# Shaping a minibinder against a DUF4367 protein

The target is a DUF4367 domain-containing protein from a Candidatus Aenigmatarchaeota archaeon, and the sequence used here may be just one domain of it. The binding site is a face of beta strands and their neighbouring loops.

Target sequence: MYYRINKLCGREDYSVKFNGKIDSKIVNKILEVLKDFEVKSKSSDSIWLQKGDKRIFVFFYGEILFTNFTKDEVTSIVNSIVG

The starting design, a helical minibinder of 94 residues: NEEEKINFKKFMKSFRKAREYLENTSSREKKKKVLIKLMRKGLELNLAEFVYELVLFLIYKYLPDDPVAKKIYKNFPSDPKKVIEEIKKDLESQ

All structures and binding changes here come from computer prediction, and none is measured. Each step mutates the binder and compares the result with the running best, at first the starting design.

## Helix 3 and its neighbours

In which direction does E53G move binding? Sharply downward, in the prediction. The binder's Glu53, on helix 3, forms salt bridges with the target's Arg11 and Arg55 and rests against its Thr67. Glycine gives all of this up and only grazes the target's Leu65. Losing the charge pairs probably hurts, as may glycine's flexibility within a helix.

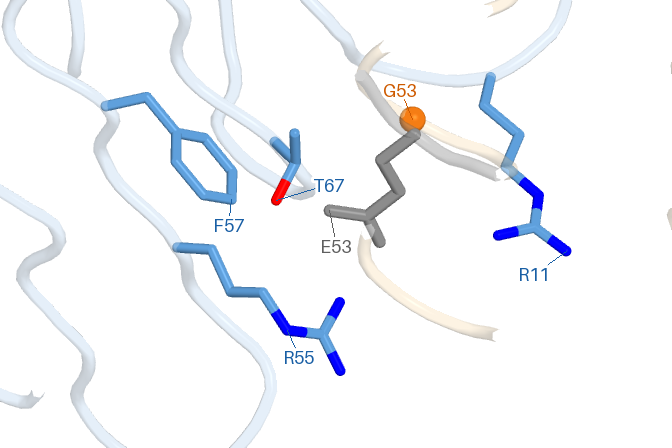
E53G near Arg11, Arg55 and Thr67, with the old side chain in gray, the new in orange and target residues in blue. Only one of the repeated predictions is pictured each time, with dashes for its possible hydrogen bonds; only those that persist from model to model count as bonds in the text.

Does binding get worse or better with E4Q/F57M? Worse, the prediction says. On helix 1, Gln4 touches the target's Trp48 just as Glu4 does. On helix 3, the binder's Phe57 lies against the target's Ser15, Phe59, Glu63 and Leu65, while methionine trades Ser15 and Glu63 for Leu8. A flexible chain may cover this patch less well than a ring, though the two mutations cannot be separated.

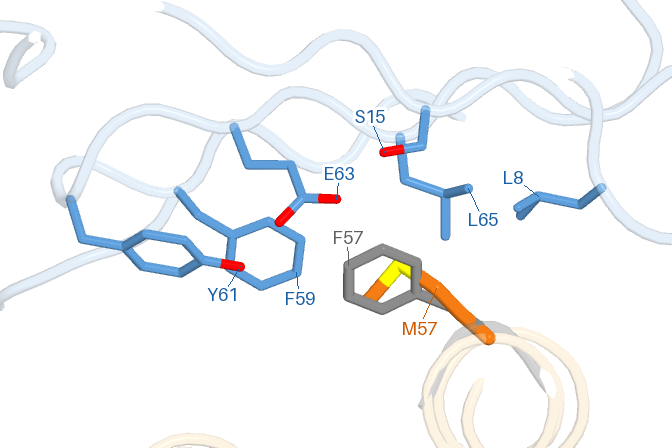
F57M with the target's Leu8, Ser15, Phe59, Glu63 and Leu65.

What does E53D do to the interaction? Nothing notable is predicted, and the running best stays. Aspartate is shorter but keeps both salt bridges to the target's arginines, despite sitting near the like-charged Asp13. This suggests that charge matters more here than exact length.

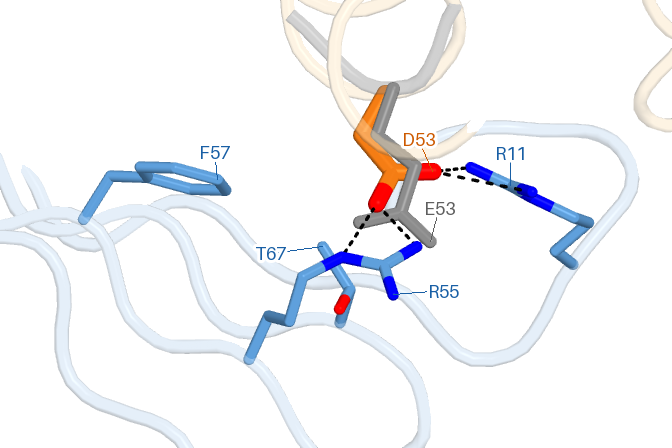
E53D with the target's Arg11, Arg55 and Thr67.

Does K5S/F57Y weaken or strengthen binding? It weakens the modelled binding. On helix 1, Ser5 keeps Lys5's backbone hydrogen bond to the target's Ser41 and adds another. The binder's Tyr57 hydrogen-bonds to the target's Tyr61 and Glu63 but leaves Phe59. The extra polar bonds may not repay that lost nonpolar contact, although either mutation could be responsible.

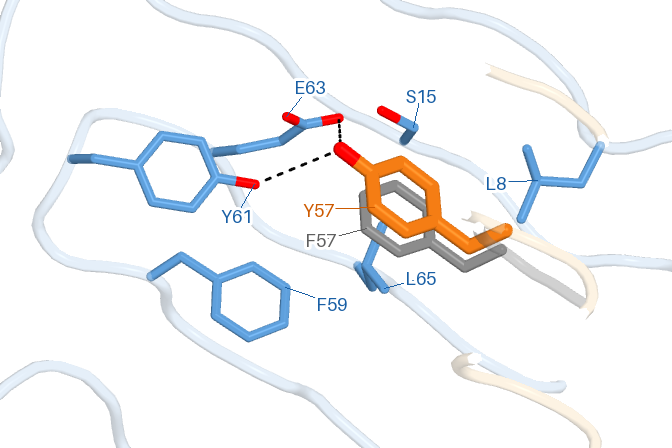
F57Y with the target's Phe59, Tyr61, Glu63 and Leu65.

Would A69G make a stronger or weaker binder? Weaker, by prediction. The binder's Ala69, on helix 4, just brushes the target's Cys9, and glycine makes no lasting contact. So small a loss explains little; glycine may instead unsettle the helix.

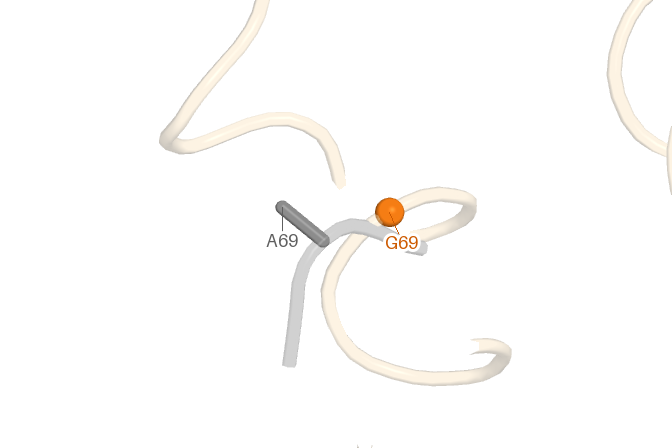
A69G, with no target residue close enough to be drawn.

What is the effect of F57V? Strongly negative, as computed. The ring's contacts with the target's Ser15, Phe59, Glu63 and Leu65 give way to a complex that cannot be placed reliably. Valine is nonpolar too, but probably too short to span this patch, and its branched shape suits helices poorly.

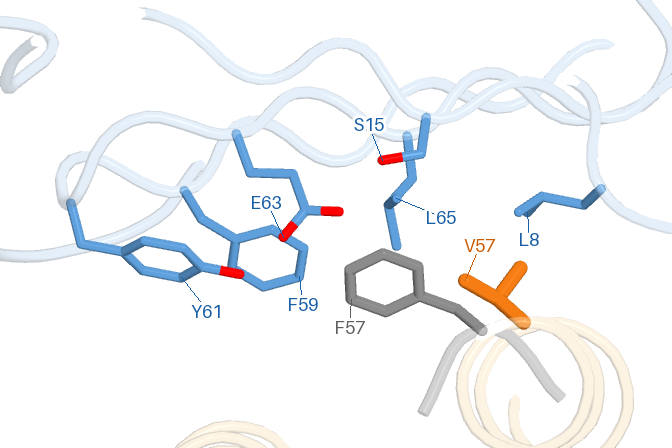
F57V with the target's Ser15, Phe59, Glu63 and Leu65.

Which way does E53W/Y60L take binding? Far downward in the model, with no trustworthy binding position. Tryptophan removes the charge facing the target's arginines. Leucine replaces helix 3's Tyr60, which lies against the target's Leu8 and Cys9 and hydrogen-bonds to the Cys9 backbone. Either loss could contribute.

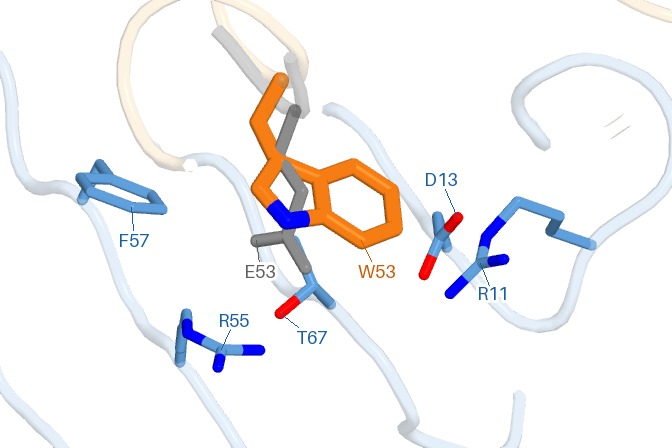
E53W with the target's Arg11, Asp13, Arg55 and Thr67.

## Around the target's Trp48

Is binding worse or better with K9W/F50Y? It is expected to be worse. On helix 1, Lys9 touches the target's Lys42 and Ser43, and tryptophan keeps only Ser43. On helix 3, Phe50 meets the target's Trp48, Arg55 and Phe57, and tyrosine loses the last of these. Both side chains grow yet touch less, which suggests a poorer fit.

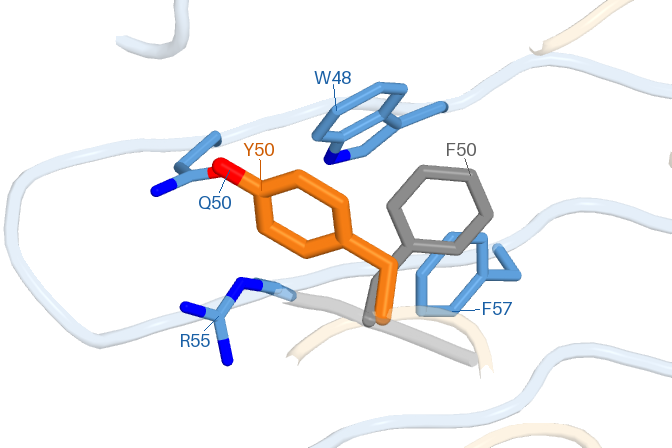
F50Y with the target's Trp48, Arg55 and Phe57.

What does F8Q/Y60N do to the interaction? It greatly loosens the predicted interaction. Phe8, on helix 1, lies against the target's Ser41, Lys42, Trp48 and Phe57, while glutamine retains only Trp48, and nearby helix 1 contacts fall away. The binder's Asn60 keeps the hydrogen bond to the target's Cys9 but no longer packs against that residue. Removing two rings at once may be too much.

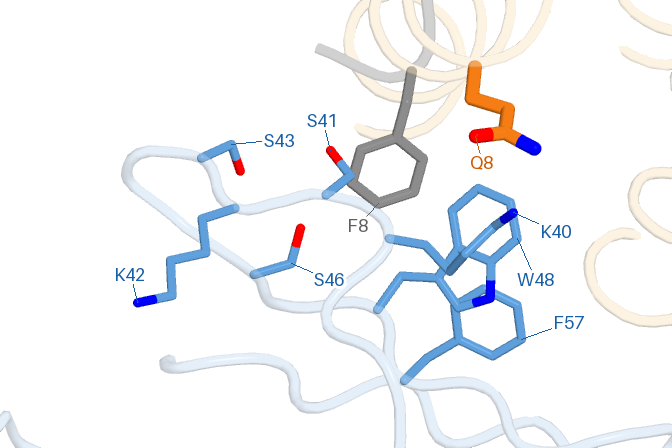
F8Q with the target's Ser41, Lys42, Trp48 and Phe57.

Does F50P weaken or strengthen binding? It strengthens predicted binding and becomes the running best. Proline touches the same target residues as phenylalanine: Trp48, Arg55 and Phe57. Elsewhere, the binder's Glu4 gains a salt bridge to the target's Lys40, and its Tyr60 reaches the target's Asn6. Proline is often comfortable near the start of a helix, and its compact, rigid ring may let the binder settle more snugly.

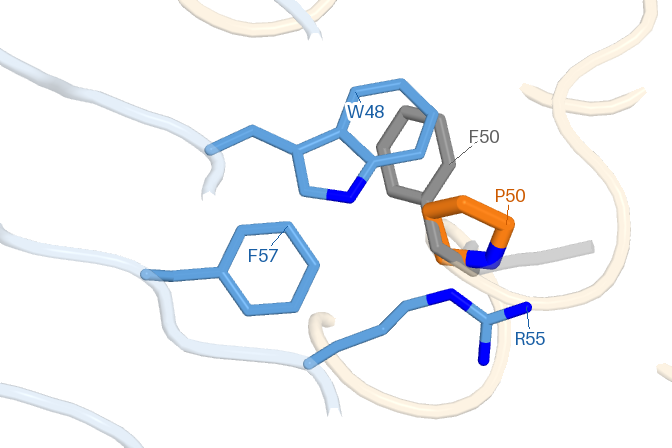
F50P with the target's Trp48, Arg55 and Phe57.

Would F8Q/K88E give a stronger or weaker binder? Stronger, as modelled, and both mutations join F50P in the running best. The binder's Gln8 touches the target's Lys40 and Trp48. Its Glu4 and Lys5 let go of Trp48 and Ser41, while its Met12 now meets the target's Trp48 and Phe57, perhaps filling in for the departed ring. Position 88, on helix 5, makes no steady contact before or after.

F8Q has now appeared in both a predicted loss and a predicted gain. Its companion mutation and position 50 both differ, so its own contribution remains unknown.

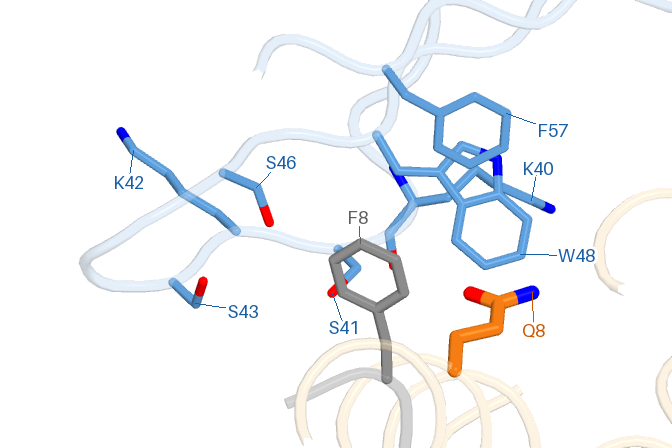
F8Q with the target's Lys40, Trp48 and Phe57.

## Across the strands and out to the loops

What is the effect of R16N/L54I? Negative, in the prediction. On helix 1, Asn16 still touches the target's Asp45 but cannot form Arg16's salt bridge. On helix 3, Ile54 meets the target's Phe57 as leucine does. Two hydrogen bonds present in the running best also vanish, from the binder's Glu53 to the target's Asn68 and from Tyr60 to Asn6. The lost charge or a shift around the branched isoleucine could be the cause.

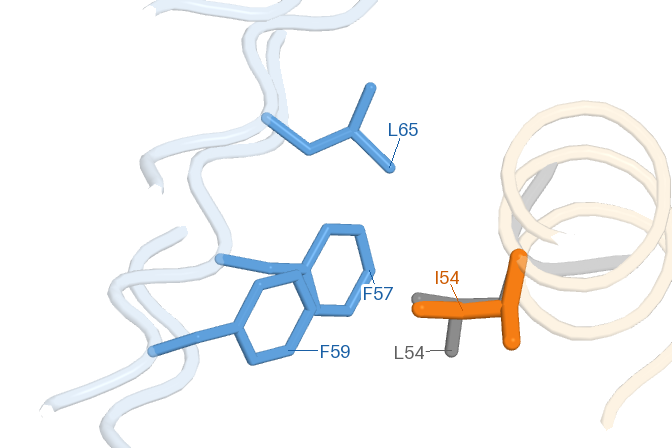
L54I with the target's Phe57, Phe59 and Leu65.

In which direction does E53Q move binding? Steeply downward, as computed, leaving no dependable model of the complex. The binder's Glu53 pairs with the target's Arg11 and Arg55 and hydrogen-bonds to Thr67 and Asn68. Glutamine has nearly the same shape and can still form hydrogen bonds, so this is the clearest evidence that the negative charge matters.

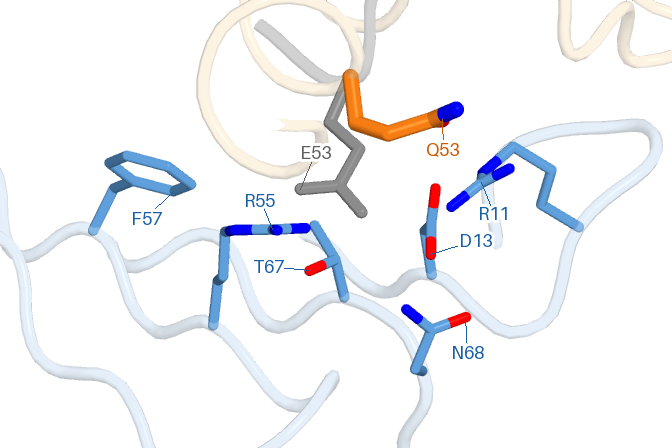
E53Q laid onto the earlier design's pose, with the target's Arg11, Arg55, Thr67 and Asn68.

Does binding get worse or better with P50A/Y73R? Much worse, by prediction. In this design Pro50 touches the target's Trp48 and Arg55, and alanine keeps only Trp48. On helix 4, Tyr73 rests on the target's Cys9, which arginine hardly reaches. The hydrogen bonds to the target's Asn6 and Asn68 go too. Both mutations thin the packing, and neither can be singled out.

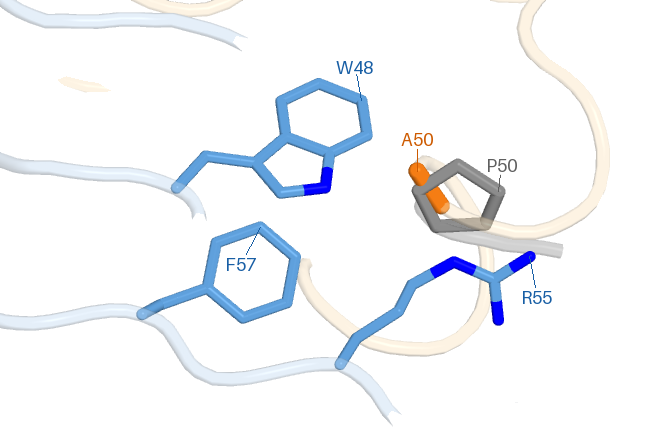
P50A with the target's Trp48, Arg55 and Phe57.

What does F15L do to the interaction? The modelled interaction holds about level, and the mutation is not kept. On helix 1, leucine meets the target's Phe59 just as phenylalanine does. The binder's Arg19 takes over from Arg16 in pairing with the target's Asp45. A sizeable nonpolar side chain seems sufficient at position 15.

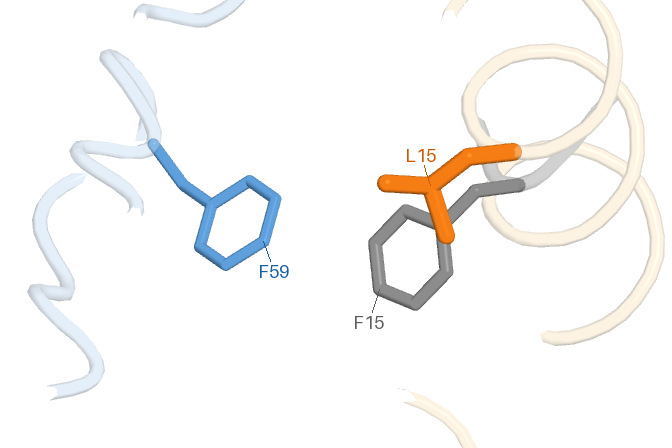
F15L beside the target's Phe59.

Does E53D/F57L weaken or strengthen binding? It weakens predicted binding greatly. The binder's Asp53 keeps both arginine salt bridges, though not the hydrogen bonds to the target's Thr67 and Asn68. Its Leu57 holds only the target's Leu65, giving up Phe59 and Glu63. Since E53D alone is neutral in the starting design, the missing ring is the likelier cause, with the caveat that the background has changed.

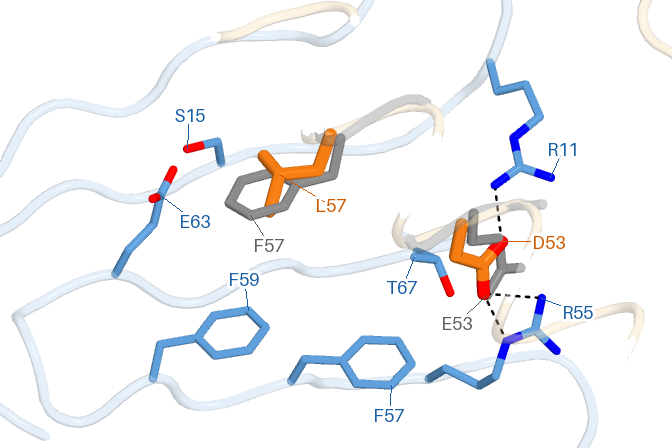
E53D/F57L with the target's Arg11, Arg55, Phe59 and Glu63.

Would E53M/Y73E make a stronger or weaker binder? Far weaker, the model predicts. The binder's Met53 touches the target's Arg11, Asp13 and Thr67 but forms no salt bridges, while its Glu73 still meets the target's Cys9. Glu73's share is unknown, but the result matches the other uncharged replacements at position 53.

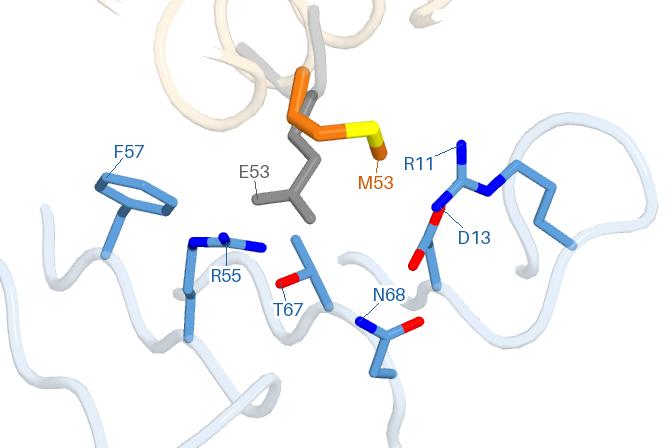
E53M with the target's Arg11, Asp13, Arg55 and Thr67.

What is the effect of F11L/Y52H? Positive, as computed, and both mutations enter the running best. On helix 1, Phe11 has no steady target contact, whereas leucine reaches the target's Trp48. On helix 3, Tyr52 lies against the target's Arg11, and histidine only skims it. The binder's loop residue Pro77 now meets that arginine, and its Glu49 switches its salt bridge to the target's Arg55. New packing at either site could explain the gain.

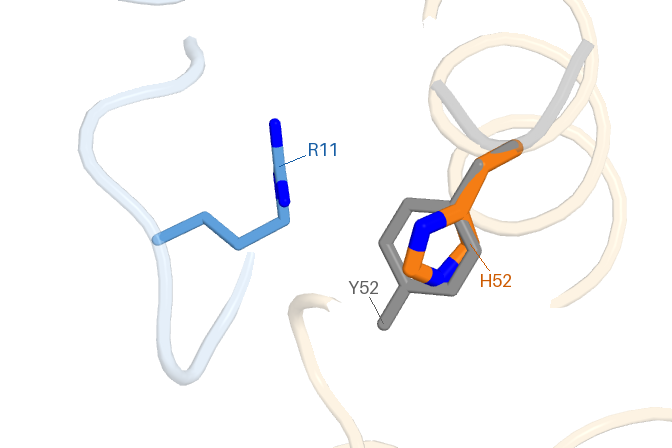
Y52H beside the target's Arg11.

## What the target wants

The best design overall carries F8Q/F11L/F50P/Y52H/K88E. It is predicted to bind far better than the start, with a confidently modelled interface.

Final sequence: NEEEKINQKKLMKSFRKAREYLENTSSREKKKKVLIKLMRKGLELNLAEPVHELVLFLIYKYLPDDPVAKKIYKNFPSDPKKVIEEIEKDLESQ

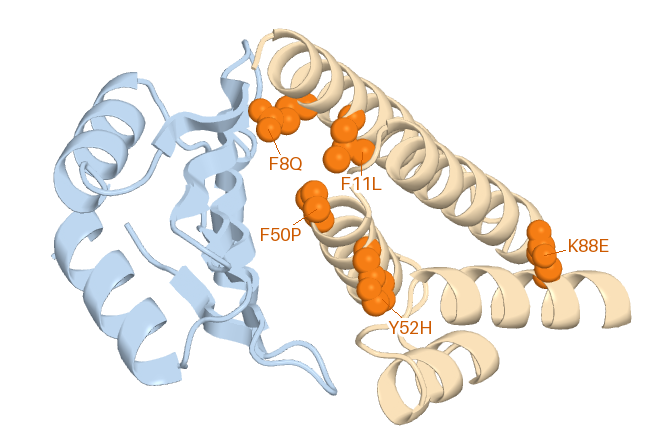
The whole final complex, with the target in pale blue, the binder in pale orange and the side chains changed from the start as orange spheres.

The predictions favor two anchors on helix 3. Binder position 53 needs a negative charge facing the target's Arg11 and Arg55, with aspartate tolerated in the starting design. Binder position 57 does best as phenylalanine, spanning the target's Phe59, Glu63 and Leu65.

Around these anchors, the predictions favor proline at binder position 50 and nonpolar side chains at 11, 12, 15 and 54, covering the target's Trp48, Phe57 and Phe59. At the edges, the best design keeps Arg16 opposite the target's Asp45, and Tyr60 and Tyr73 along its stretch from Asn6 to Cys9, though these positions change only in paired mutations.

The predictions argue against neutralizing binder position 53, shrinking position 57, putting glycine at 69, and assuming that more bulk or more hydrogen bonds will tighten the fit.